Biochemist: We have an antibody Fv against a cupin type-2 domain-containing protein from Chloroflexota.

Target: MEKFYFQKGTGNFEKVDAKAFHGGSGYINRERIFPNHNFPFHMNIWELEPGASEGMHKHNEPLHKFRELYYFLEGEGEVGLDNETIKVSKGDSVLINPETDRQIRNVGSDILKVMIIWGM

Starting design: VH: EVQLVESGGSVVQPGRALRLSCAASGIAINKGSTYWVRQAPGKGLEWLGVIFDSEGPTYYADSVKGRFTISRDNSKNTLYLQMNSLRIEDTAVYYCAKVVRDEKNPDIFDMVWGQGTTVTVSS VL: QSVLTQPRSVSGSPGQSVTISCTGTSSYLGEDNDVSWYQQHPGKAPKFMIYDNSKRPSGVPDRFSGSKSGNTASLIISGLQAEDEADYYCSSARGLDNVVFGGGTQLTVL

Modelled complex:
């Protein structure tokens, strides 16, 4: 049994077309943290390019509903939440229930960086 | 119309490997979660594992963890089940099943199942 | 044996109602656990009948209904028809990675 696991943060982000993700726009650079490990939740670091959006979506599939936590690391942006929009910046967090429609949008001119944690 | 078609079932000896395919049409395979479920002769349904939507994590039932692997090829719109170290008790009909959202109301769900493919493990 | 317990068989006459139960621990059937129900005719793939305890997919008639109270989920079939004769399975999940089916219930329409 291993004592610990290490993942070096090298900035090797996968560039994702947001349209193919949840129907958003622009590009999202994504790093998955220990994606294949037996850890009880998932963590991603996202960098949304200026003008990028994730696309409105829910995480309410039968038997696989989950809550999602955003923690904003850099930049300024917006989170759409059903018919509401909130402004977010460094240090803000949002905890979202499965039935709530959501997306992240970078409405600024710099990279918007967010840590995304999800699971039960 | 969303359809799933399994293939690759055969008769194999214990200890061998086999790969099943689940070809999707009418929907992208990475849209929504997709399951593998099996049913041994005369027995009930057994969940084997899931691959989530575009985020891609997989989970497995304890009975197959370490032996079976779910993967997906989006360019072929196809899901795979790689089965290693097959045992006689793996004999079953294998189904893929996919959660789908209603086009007009995305909070209404349905599930599409393939017809199944039969795996027989015997010596 | 499954962690979800169903009766082996139930029966009813055409036009009557039957209830199929699904019981388990609070880890699988507590307040935070949703139940799905599946119908399977012989030689056929299962069909999705109920999800989120009580919701129906499009095309499933409203004589099929579901409920959950305490650690028991129920599938209620009213106005029984001959084609309702099938096996029925409940299903739930503990977390994202532990999905289970009940052992199944054979419904006979007499």
């Amino acid at each position: 049994m291993e004592k610990f696991y290490f993942q070096k943060g090298t900035g090797n982000f996968e560039k994702v077309d947001a349209k193919a993700f949840h129907g958003g726009s622009g590009y999202i650079n994504r790093e998955r943290i220990f994606p294949n490990h037996n850890f009880p939740f998932h963590m991603n670091i996202w960098e949304l390019e200026p003008g990028a959006s994730e696309g409105m979506h829910k995480h309410n599939e039968p038997l696989h509903k989950f809550r999602e936590l955003y923690y904003f690391l850099e930049g300024e942006g917006e989170v759409g939440l059903d018919n509401e929009t909130i402004k977010v910046s460094k240090g803000d967090s949002v905890l979202i229930n499965p039935e709530t429609d959501r997306q992240i949008r970078n409405v600024g001119s710099d990279i918007l960086k967010v840590m995304i944690i999800w699971g039960m | 119309e969303v359809q799933l078609v399994e293939s690759g079932g055969s008769v194999v000896q214990p200890g061998r490997a086999l790969r099943l395919s689940c070809a999707a049409s009418g929907i992208a395979i990475n849209k929504g979660s997709t399951y593998w479920v099996r049913q041994a002769p005369g027995k009930g349904l057994e969940w084997l594992g899931v691959i989530f939507d575009s985020e891609g994590p997989t989970y497995y039932a304890d009975s197959v963890k370490g032996r079976f692997t779910i993967s997906r090829d989006n360019s072929k719109n196809t899901l795979y089940l790689q089965m290693n170290s097959l045992r006689i008790e793996d004999t079953a009909v294998y189904y893929c099943a996919k959660v789908v959202r209603d086009e007009k109301n995305p909070d209404i769900f349905d599930m599409v199942w393939g017809q199944g493919t039969t795996v027989t493990v015997s010596s | 044996q499954s962690v979800l317990t169903q009766p082996r068989s139930v029966s009813g006459s055409p036009g009557q109602s039957v209830t199929i139960s699904c019981t388990g621990t609070s880890s699988y059937l507590g307040e935070d656990n949703d139940v799905s129900w599946y119908q399977q005719h012989p030689g056929k793939a299962p069909k999705f009948m109920i999800y989120d305890n009580s919701k129906r997919p499009s095309g499933v008639p409203d004589r099929f209904s579901g409920s959950k109270s305490g650690n028991t989920a129920s599938l209620i079939i009213s106005g029984l028809q001959a084609e309702d004769e099938a096996d029925y399975y409940c299903s739930s999940a503990r977390g994202l990675d532990n999905v289970v089916f009940g052992g199944g219930t054979q419904l006979t329409v007499l």

How does it sit?

Structural biologist: Every structure and binding outcome here is computed, not measured. Numbering runs sequentially along each chain.

The Fv surrounds the target's Lys58–Phe66 loop. Heavy-chain Ser33 hydrogen-bonds to target Glu61, while heavy-chain Tyr35 and Phe52 meet target His64. Heavy-chain Phe109 and light-chain Phe48 and Tyr51 cover target Pro62, and aspartates pair with the loop's lysines. This design is the current lead until a trial improves on it.

Biochemist: What does heavy-chain Tyr35Ile/Glu55Tyr do to the strength of the complex?

Structural biologist: Nothing notable is predicted. Ile35 gives up the hydrogen bond and most packing with target His64, while Tyr55 settles against target Val16, Phe21 and Arg30. Loss and gain may cancel.

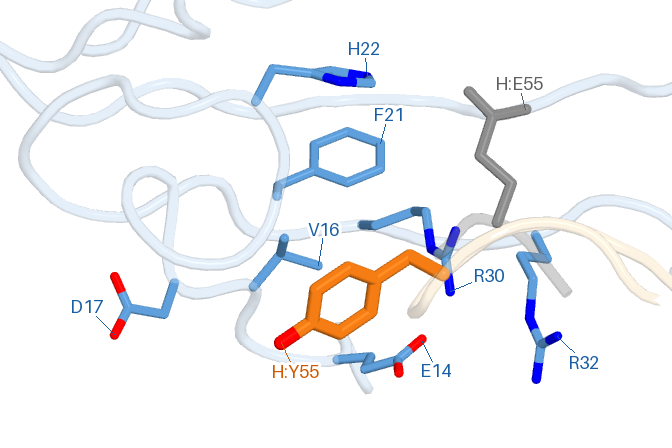
Heavy-chain Glu55Tyr near target Val16, Phe21 and Arg30, with the old side chain gray, the new orange and target residues blue. The close-ups each come from a single predicted structure, whose polar contacts are dashed; the text goes by what most predictions agree on, which may be fewer bonds.

Biochemist: Does heavy-chain Ser33Thr with light-chain Ser91Gly leave binding intact?

Structural biologist: Yes, predicted binding is essentially untouched. Threonine retains a hydroxyl and the hydrogen bonds to target Glu61, and position 91 only grazes target Leu63 either way.

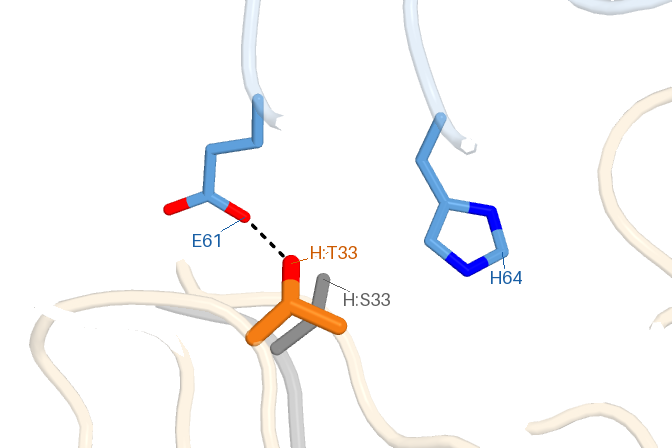
Heavy-chain Ser33Thr near target Glu61 and His64.

Biochemist: Does light-chain Ser92Asn/Gly95Asp hurt or help?

Structural biologist: Neither, in the model. Both positions remain peripheral. Elsewhere, heavy-chain Tyr35 moves from target His64 to Leu63, and heavy-chain Glu55 gains a salt bridge to target Arg30.

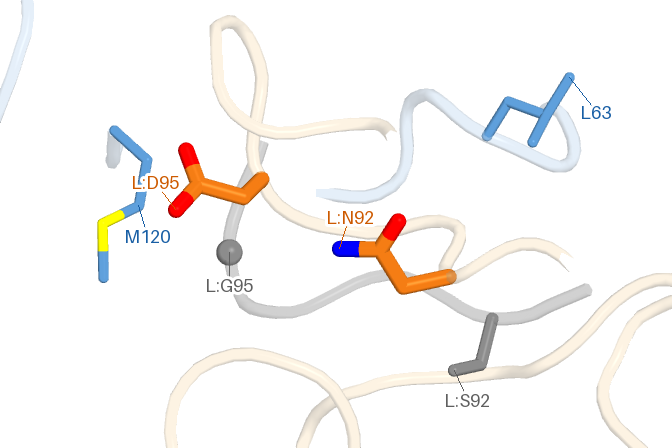
Light-chain Ser92Asn/Gly95Asp near target Leu63 and Met120.

Biochemist: How does heavy-chain Gly32Tyr/Phe52Asn affect the complex?

Structural biologist: Its computed strength hardly changes. Asn52 loses the ring's contacts with target Phe66 and Trp118 but hydrogen-bonds to His64, and Tyr32 now leans on target Glu61, perhaps compensating.

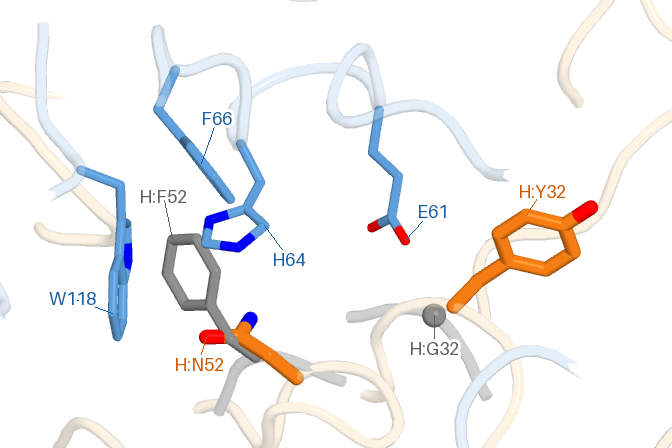
Heavy-chain Gly32Tyr/Phe52Asn near target Glu61, His64, Phe66 and Trp118.

Biochemist: Is binding preserved with light-chain Tyr51Leu/Asp52Asn?

Structural biologist: No, it is predicted to be severely impaired. The pair removes a ring from target Pro62 and the charge opposite target Lys65. The model finds no reliable placement for the Fv, so the cause is uncertain.

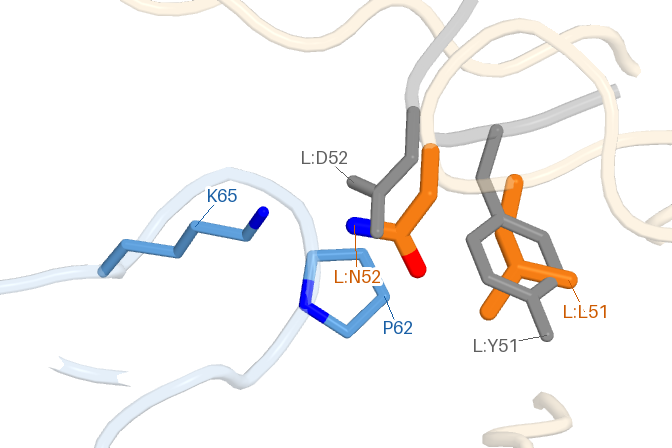
Light-chain Tyr51Leu/Asp52Asn with target Pro62 and Lys65.

Biochemist: Is heavy-chain Phe52Trp with light-chain Gly95Leu a help or a hindrance?

Structural biologist: Neither, by prediction. Trp52 hydrogen-bonds to target His64 and keeps Trp118 but loses Phe66, while Leu95 reaches target Met120. Heavy-chain Tyr35 lets go of that histidine, so extra bulk seems merely to trade contacts.

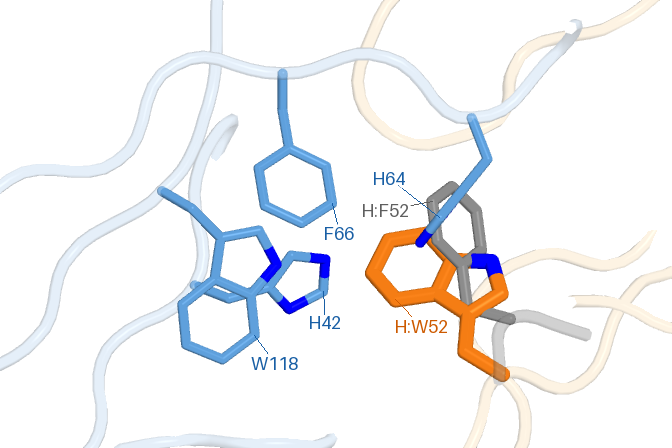
Heavy-chain Phe52Trp near target His64, Phe66 and Trp118.

Biochemist: What does heavy-chain Ser54Gly with light-chain Tyr51Arg do?

Structural biologist: It weakens the modelled complex. Gly54 loses serine's packing against target Phe21, and Arg51 leaves target Pro62 for a salt bridge with target Glu99. The pose shifts, and heavy-chain Ser33 and Phe109 lose contacts with target Glu61.

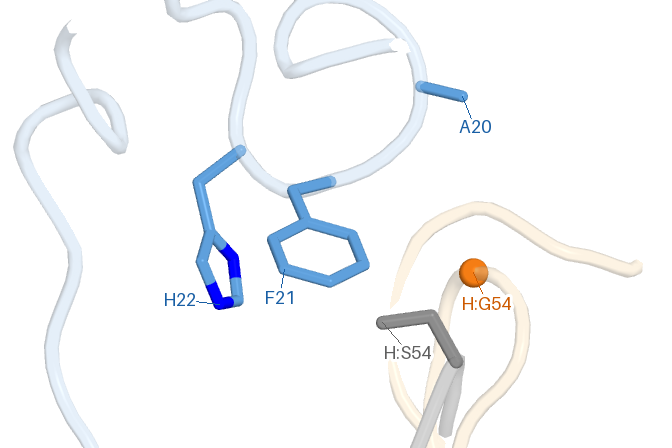
Heavy-chain Ser54Gly near target Ala20, Phe21 and His22.

Biochemist: Does binding hold up with light-chain Ser36Asp/Ala93Tyr?

Structural biologist: No, predicted binding declines. Asp36 moves against target Leu63, and Tyr93 adds target Met120, which light-chain Leu96 loses. A charge beside leucine may be costly, or the ring may crowd its neighbors.

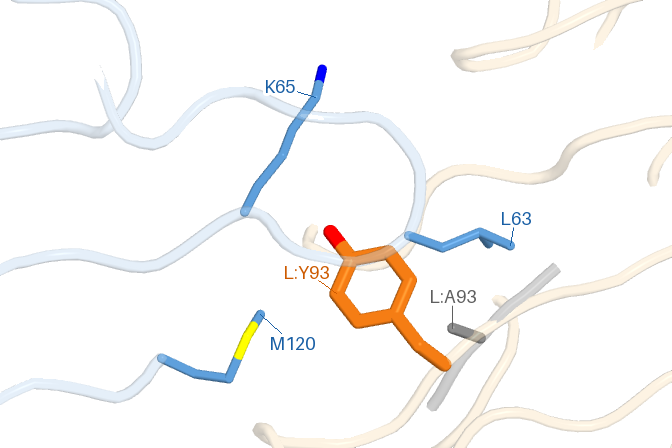
Light-chain Ala93Tyr near target Leu63, Lys65 and Met120.

Biochemist: Does light-chain Asp52Ser/Val99Ser hurt or help?

Structural biologist: Neither is predicted. Ser52 swaps the salt bridge to target Lys65 for a hydrogen bond, and position 99 stays marginal. That charge looks dispensable, which casts suspicion on Tyr51Leu in the earlier light-chain pair, although asparagine is not serine.

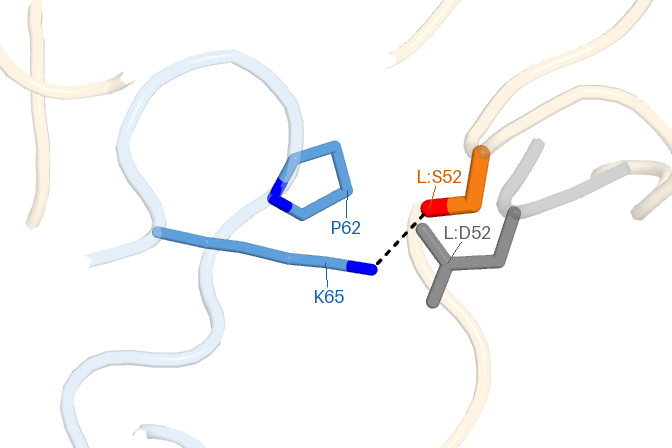
Light-chain Asp52Ser near target Pro62 and Lys65.

Biochemist: What happens to the complex with heavy-chain Glu55Asp/Tyr59Glu?

Structural biologist: Its predicted strength stays about level. Asp55 forms salt bridges with target Arg30 and Arg32, but Glu59 forfeits tyrosine's packing and hydrogen bond with target His42, possibly offsetting them.

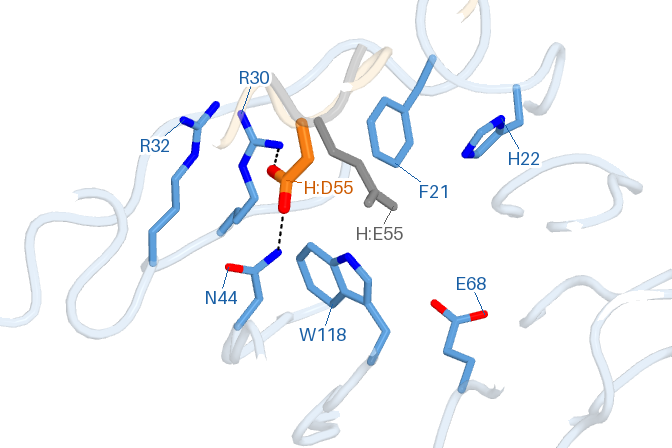
Heavy-chain Glu55Asp near target Arg30, Arg32 and Glu68.

Biochemist: Does heavy-chain Tyr35Phe with light-chain Ser92Ala leave binding intact?

Structural biologist: Yes, essentially unchanged in the model. Phe35 still rests on target His64 without the hydrogen bond, so the hydroxyl appears optional. Position 92 still just brushes target Leu63.

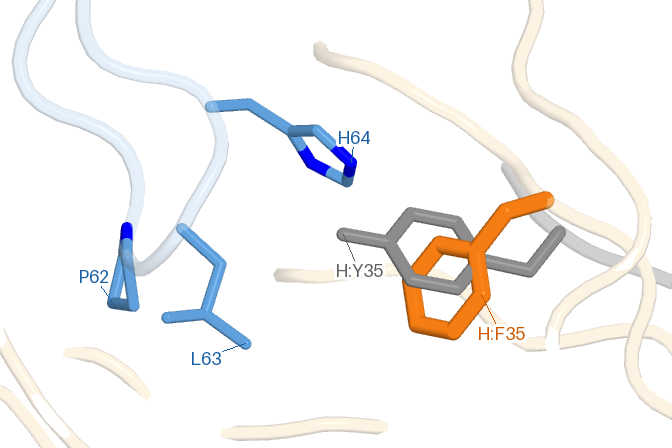
Heavy-chain Tyr35Phe near target Pro62, Leu63 and His64.

Biochemist: Does light-chain Ser36Arg/Ser91Pro help or hurt?

Structural biologist: It hurts predicted binding. Arg36 presses on target Leu63, Pro91 loses serine's faint contact there, and light-chain Phe48 comes off target Pro62. Both charges tried at 36 accompany a decline, suggesting a poor match for leucine, though neither comes alone.

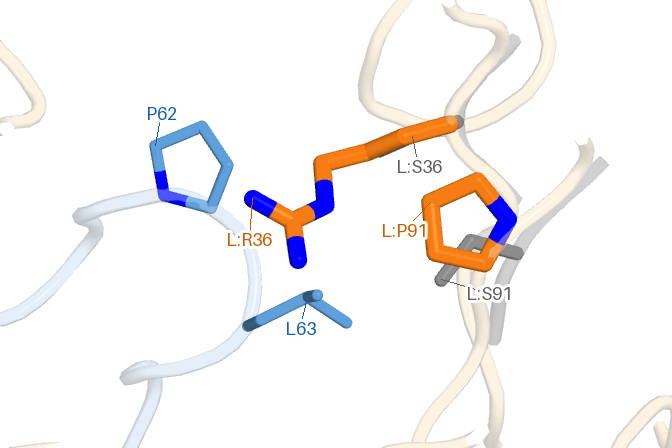
Light-chain Ser36Arg/Ser91Pro near target Pro62 and Leu63.

Biochemist: How does heavy-chain Ser54Asn with light-chain Tyr51Arg affect the complex?

Structural biologist: It is predicted to weaken it. Asn54 stays against target Phe21 and adds a hydrogen bond to the Ala20 backbone, but Arg51 scarcely reaches target Pro62. Aromatic faces stack well on proline, so losing the ring plausibly explains both Tyr51Arg results.

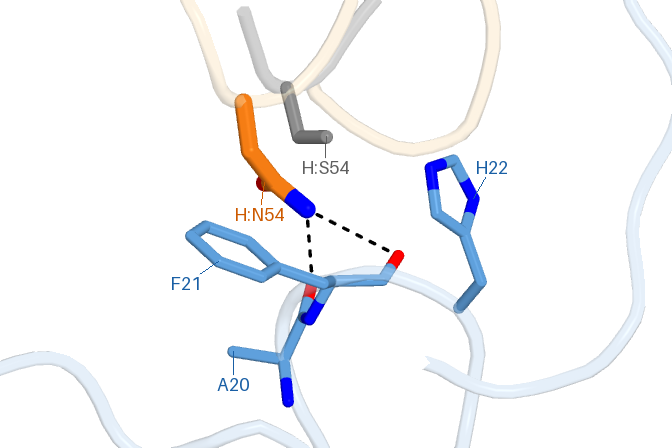
Heavy-chain Ser54Asn near target Ala20, Phe21 and His22.

Biochemist: Does binding survive heavy-chain Phe52Met with light-chain Tyr51Phe?

Structural biologist: Yes, and it is predicted to improve, making this the current lead. Flexible Met52 keeps target His64 and Phe66 while releasing Trp118, and Phe51 preserves the ring on target Pro62. New hydrogen bonds join heavy-chain Arg101 to the target Lys58 backbone and the light-chain Leu96 backbone to target His64. The loop may seat better, but neither substitution can be credited alone.

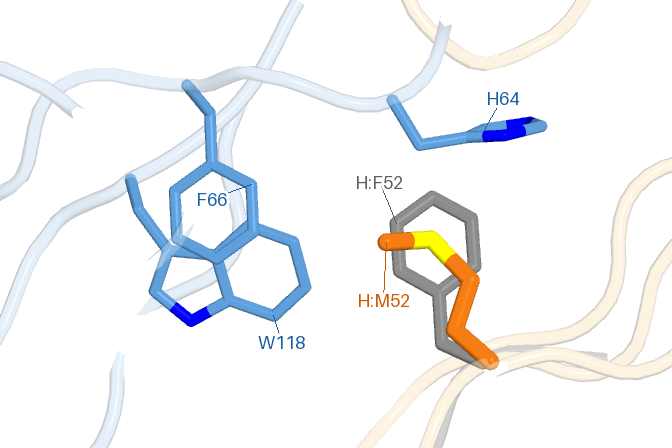
Heavy-chain Phe52Met near target His64, Phe66 and Trp118.

Biochemist: On that background, does heavy-chain Ser33Asp with light-chain Leu96Ile hurt or help?

Structural biologist: It hurts, by prediction. Asp33 keeps the backbone hydrogen bond to target Glu61 but replaces the side-chain one with a nearby like charge. Ile96 loses target Trp118 and Met120. Either repulsion or poorer packing could be responsible.

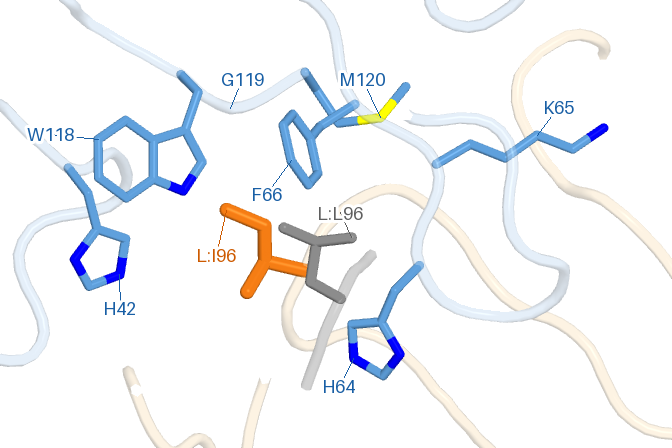
Light-chain Leu96Ile near target His64, Phe66, Trp118 and Met120.

Biochemist: What does heavy-chain Glu55Tyr/Pro57Asp do to the strength of the complex?

Structural biologist: It strengthens the modelled complex, and both substitutions join the current lead. Glu55 sat near the like-charged target Glu68. Tyr55 instead nestles among target Phe21, His22, Trp46 and His59, hydrogen-bonding to His22, Glu54 and His57, and through backbone to Arg30 and Arg32. Asp57 trades proline's packing on target His42 and Trp118 for a salt bridge with Arg32.

Tyr55 sits differently than in the first trial. Removing proline may let the binder's loop reach deeper, though the backgrounds also differ.

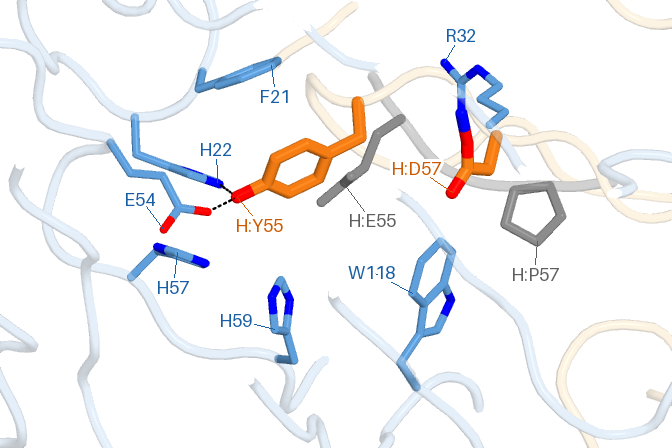
Heavy-chain Glu55Tyr/Pro57Asp near target Phe21, His22, Arg32, Glu54, His57 and His59.

Biochemist: Does heavy-chain Phe109Gln with light-chain Ala93Pro leave binding intact?

Structural biologist: No, predicted binding falls sharply. Gln109 only skims target Asn60, Glu61 and Pro62, which phenylalanine covered, and Pro93 leaves target Leu63. Heavy-chain Ser33 and Tyr35 also lose hydrogen bonds. Stripping nonpolar support from both sides probably unseats the target's loop.

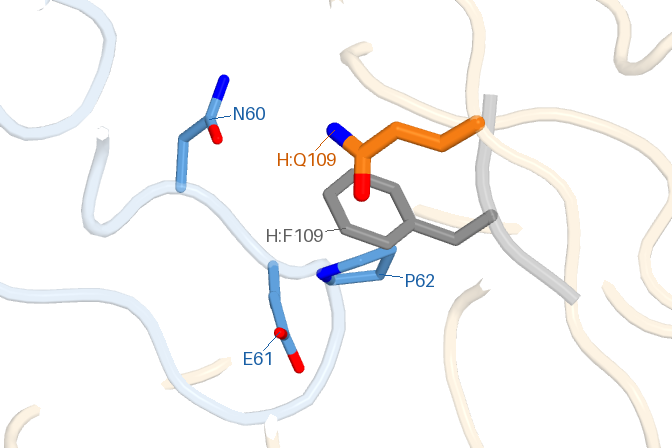
Heavy-chain Phe109Gln near target Asn60, Glu61 and Pro62.

Biochemist: Which design is best overall?

Structural biologist: The one with heavy-chain Phe52Met/Glu55Tyr/Pro57Asp and light-chain Tyr51Phe. It has a confidently modelled interface and is predicted to bind far better than the start.

Final design: VH: EVQLVESGGSVVQPGRALRLSCAASGIAINKGSTYWVRQAPGKGLEWLGVIMDSYGDTYYADSVKGRFTISRDNSKNTLYLQMNSLRIEDTAVYYCAKVVRDEKNPDIFDMVWGQGTTVTVSS VL: QSVLTQPRSVSGSPGQSVTISCTGTSSYLGEDNDVSWYQQHPGKAPKFMIFDNSKRPSGVPDRFSGSKSGNTASLIISGLQAEDEADYYCSSARGLDNVVFGGGTQLTVL

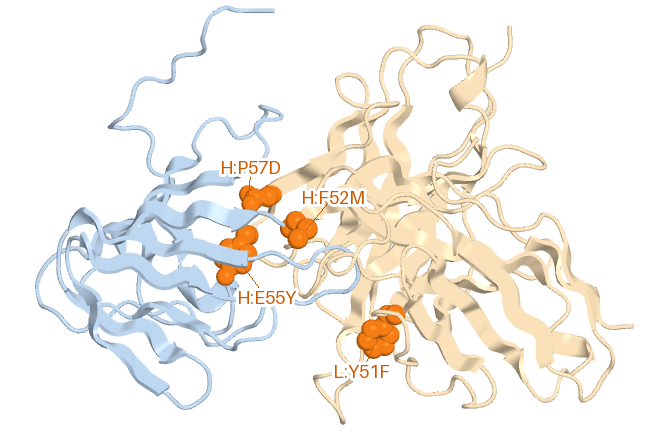
The final complex, with the target pale blue, the binder pale orange and side chains that differ from the start as orange spheres.

Biochemist: So what does this target want?

Structural biologist: The predictions favor a close grip on its Asn60–Lys65 stretch: aromatic rings at heavy-chain 109 and light-chain 51 against target Pro62, a small hydroxyl side chain at heavy-chain 33 for target Glu61, and light-chain Ser36 and Ala93 beside target Leu63. Around target His64, the best design has heavy-chain Tyr35 and Met52 and light-chain Leu96, though those heavy-chain positions tolerate variety. A second anchor pairs heavy-chain Tyr55, in the target's histidine-rich pocket, with heavy-chain Asp57 at target Arg32.

They argue against removing the rings at target Pro62, placing an acid beside target Glu61, or putting charge, bulk or proline near target Leu63. Because substitutions come in pairs, each preference remains an inference.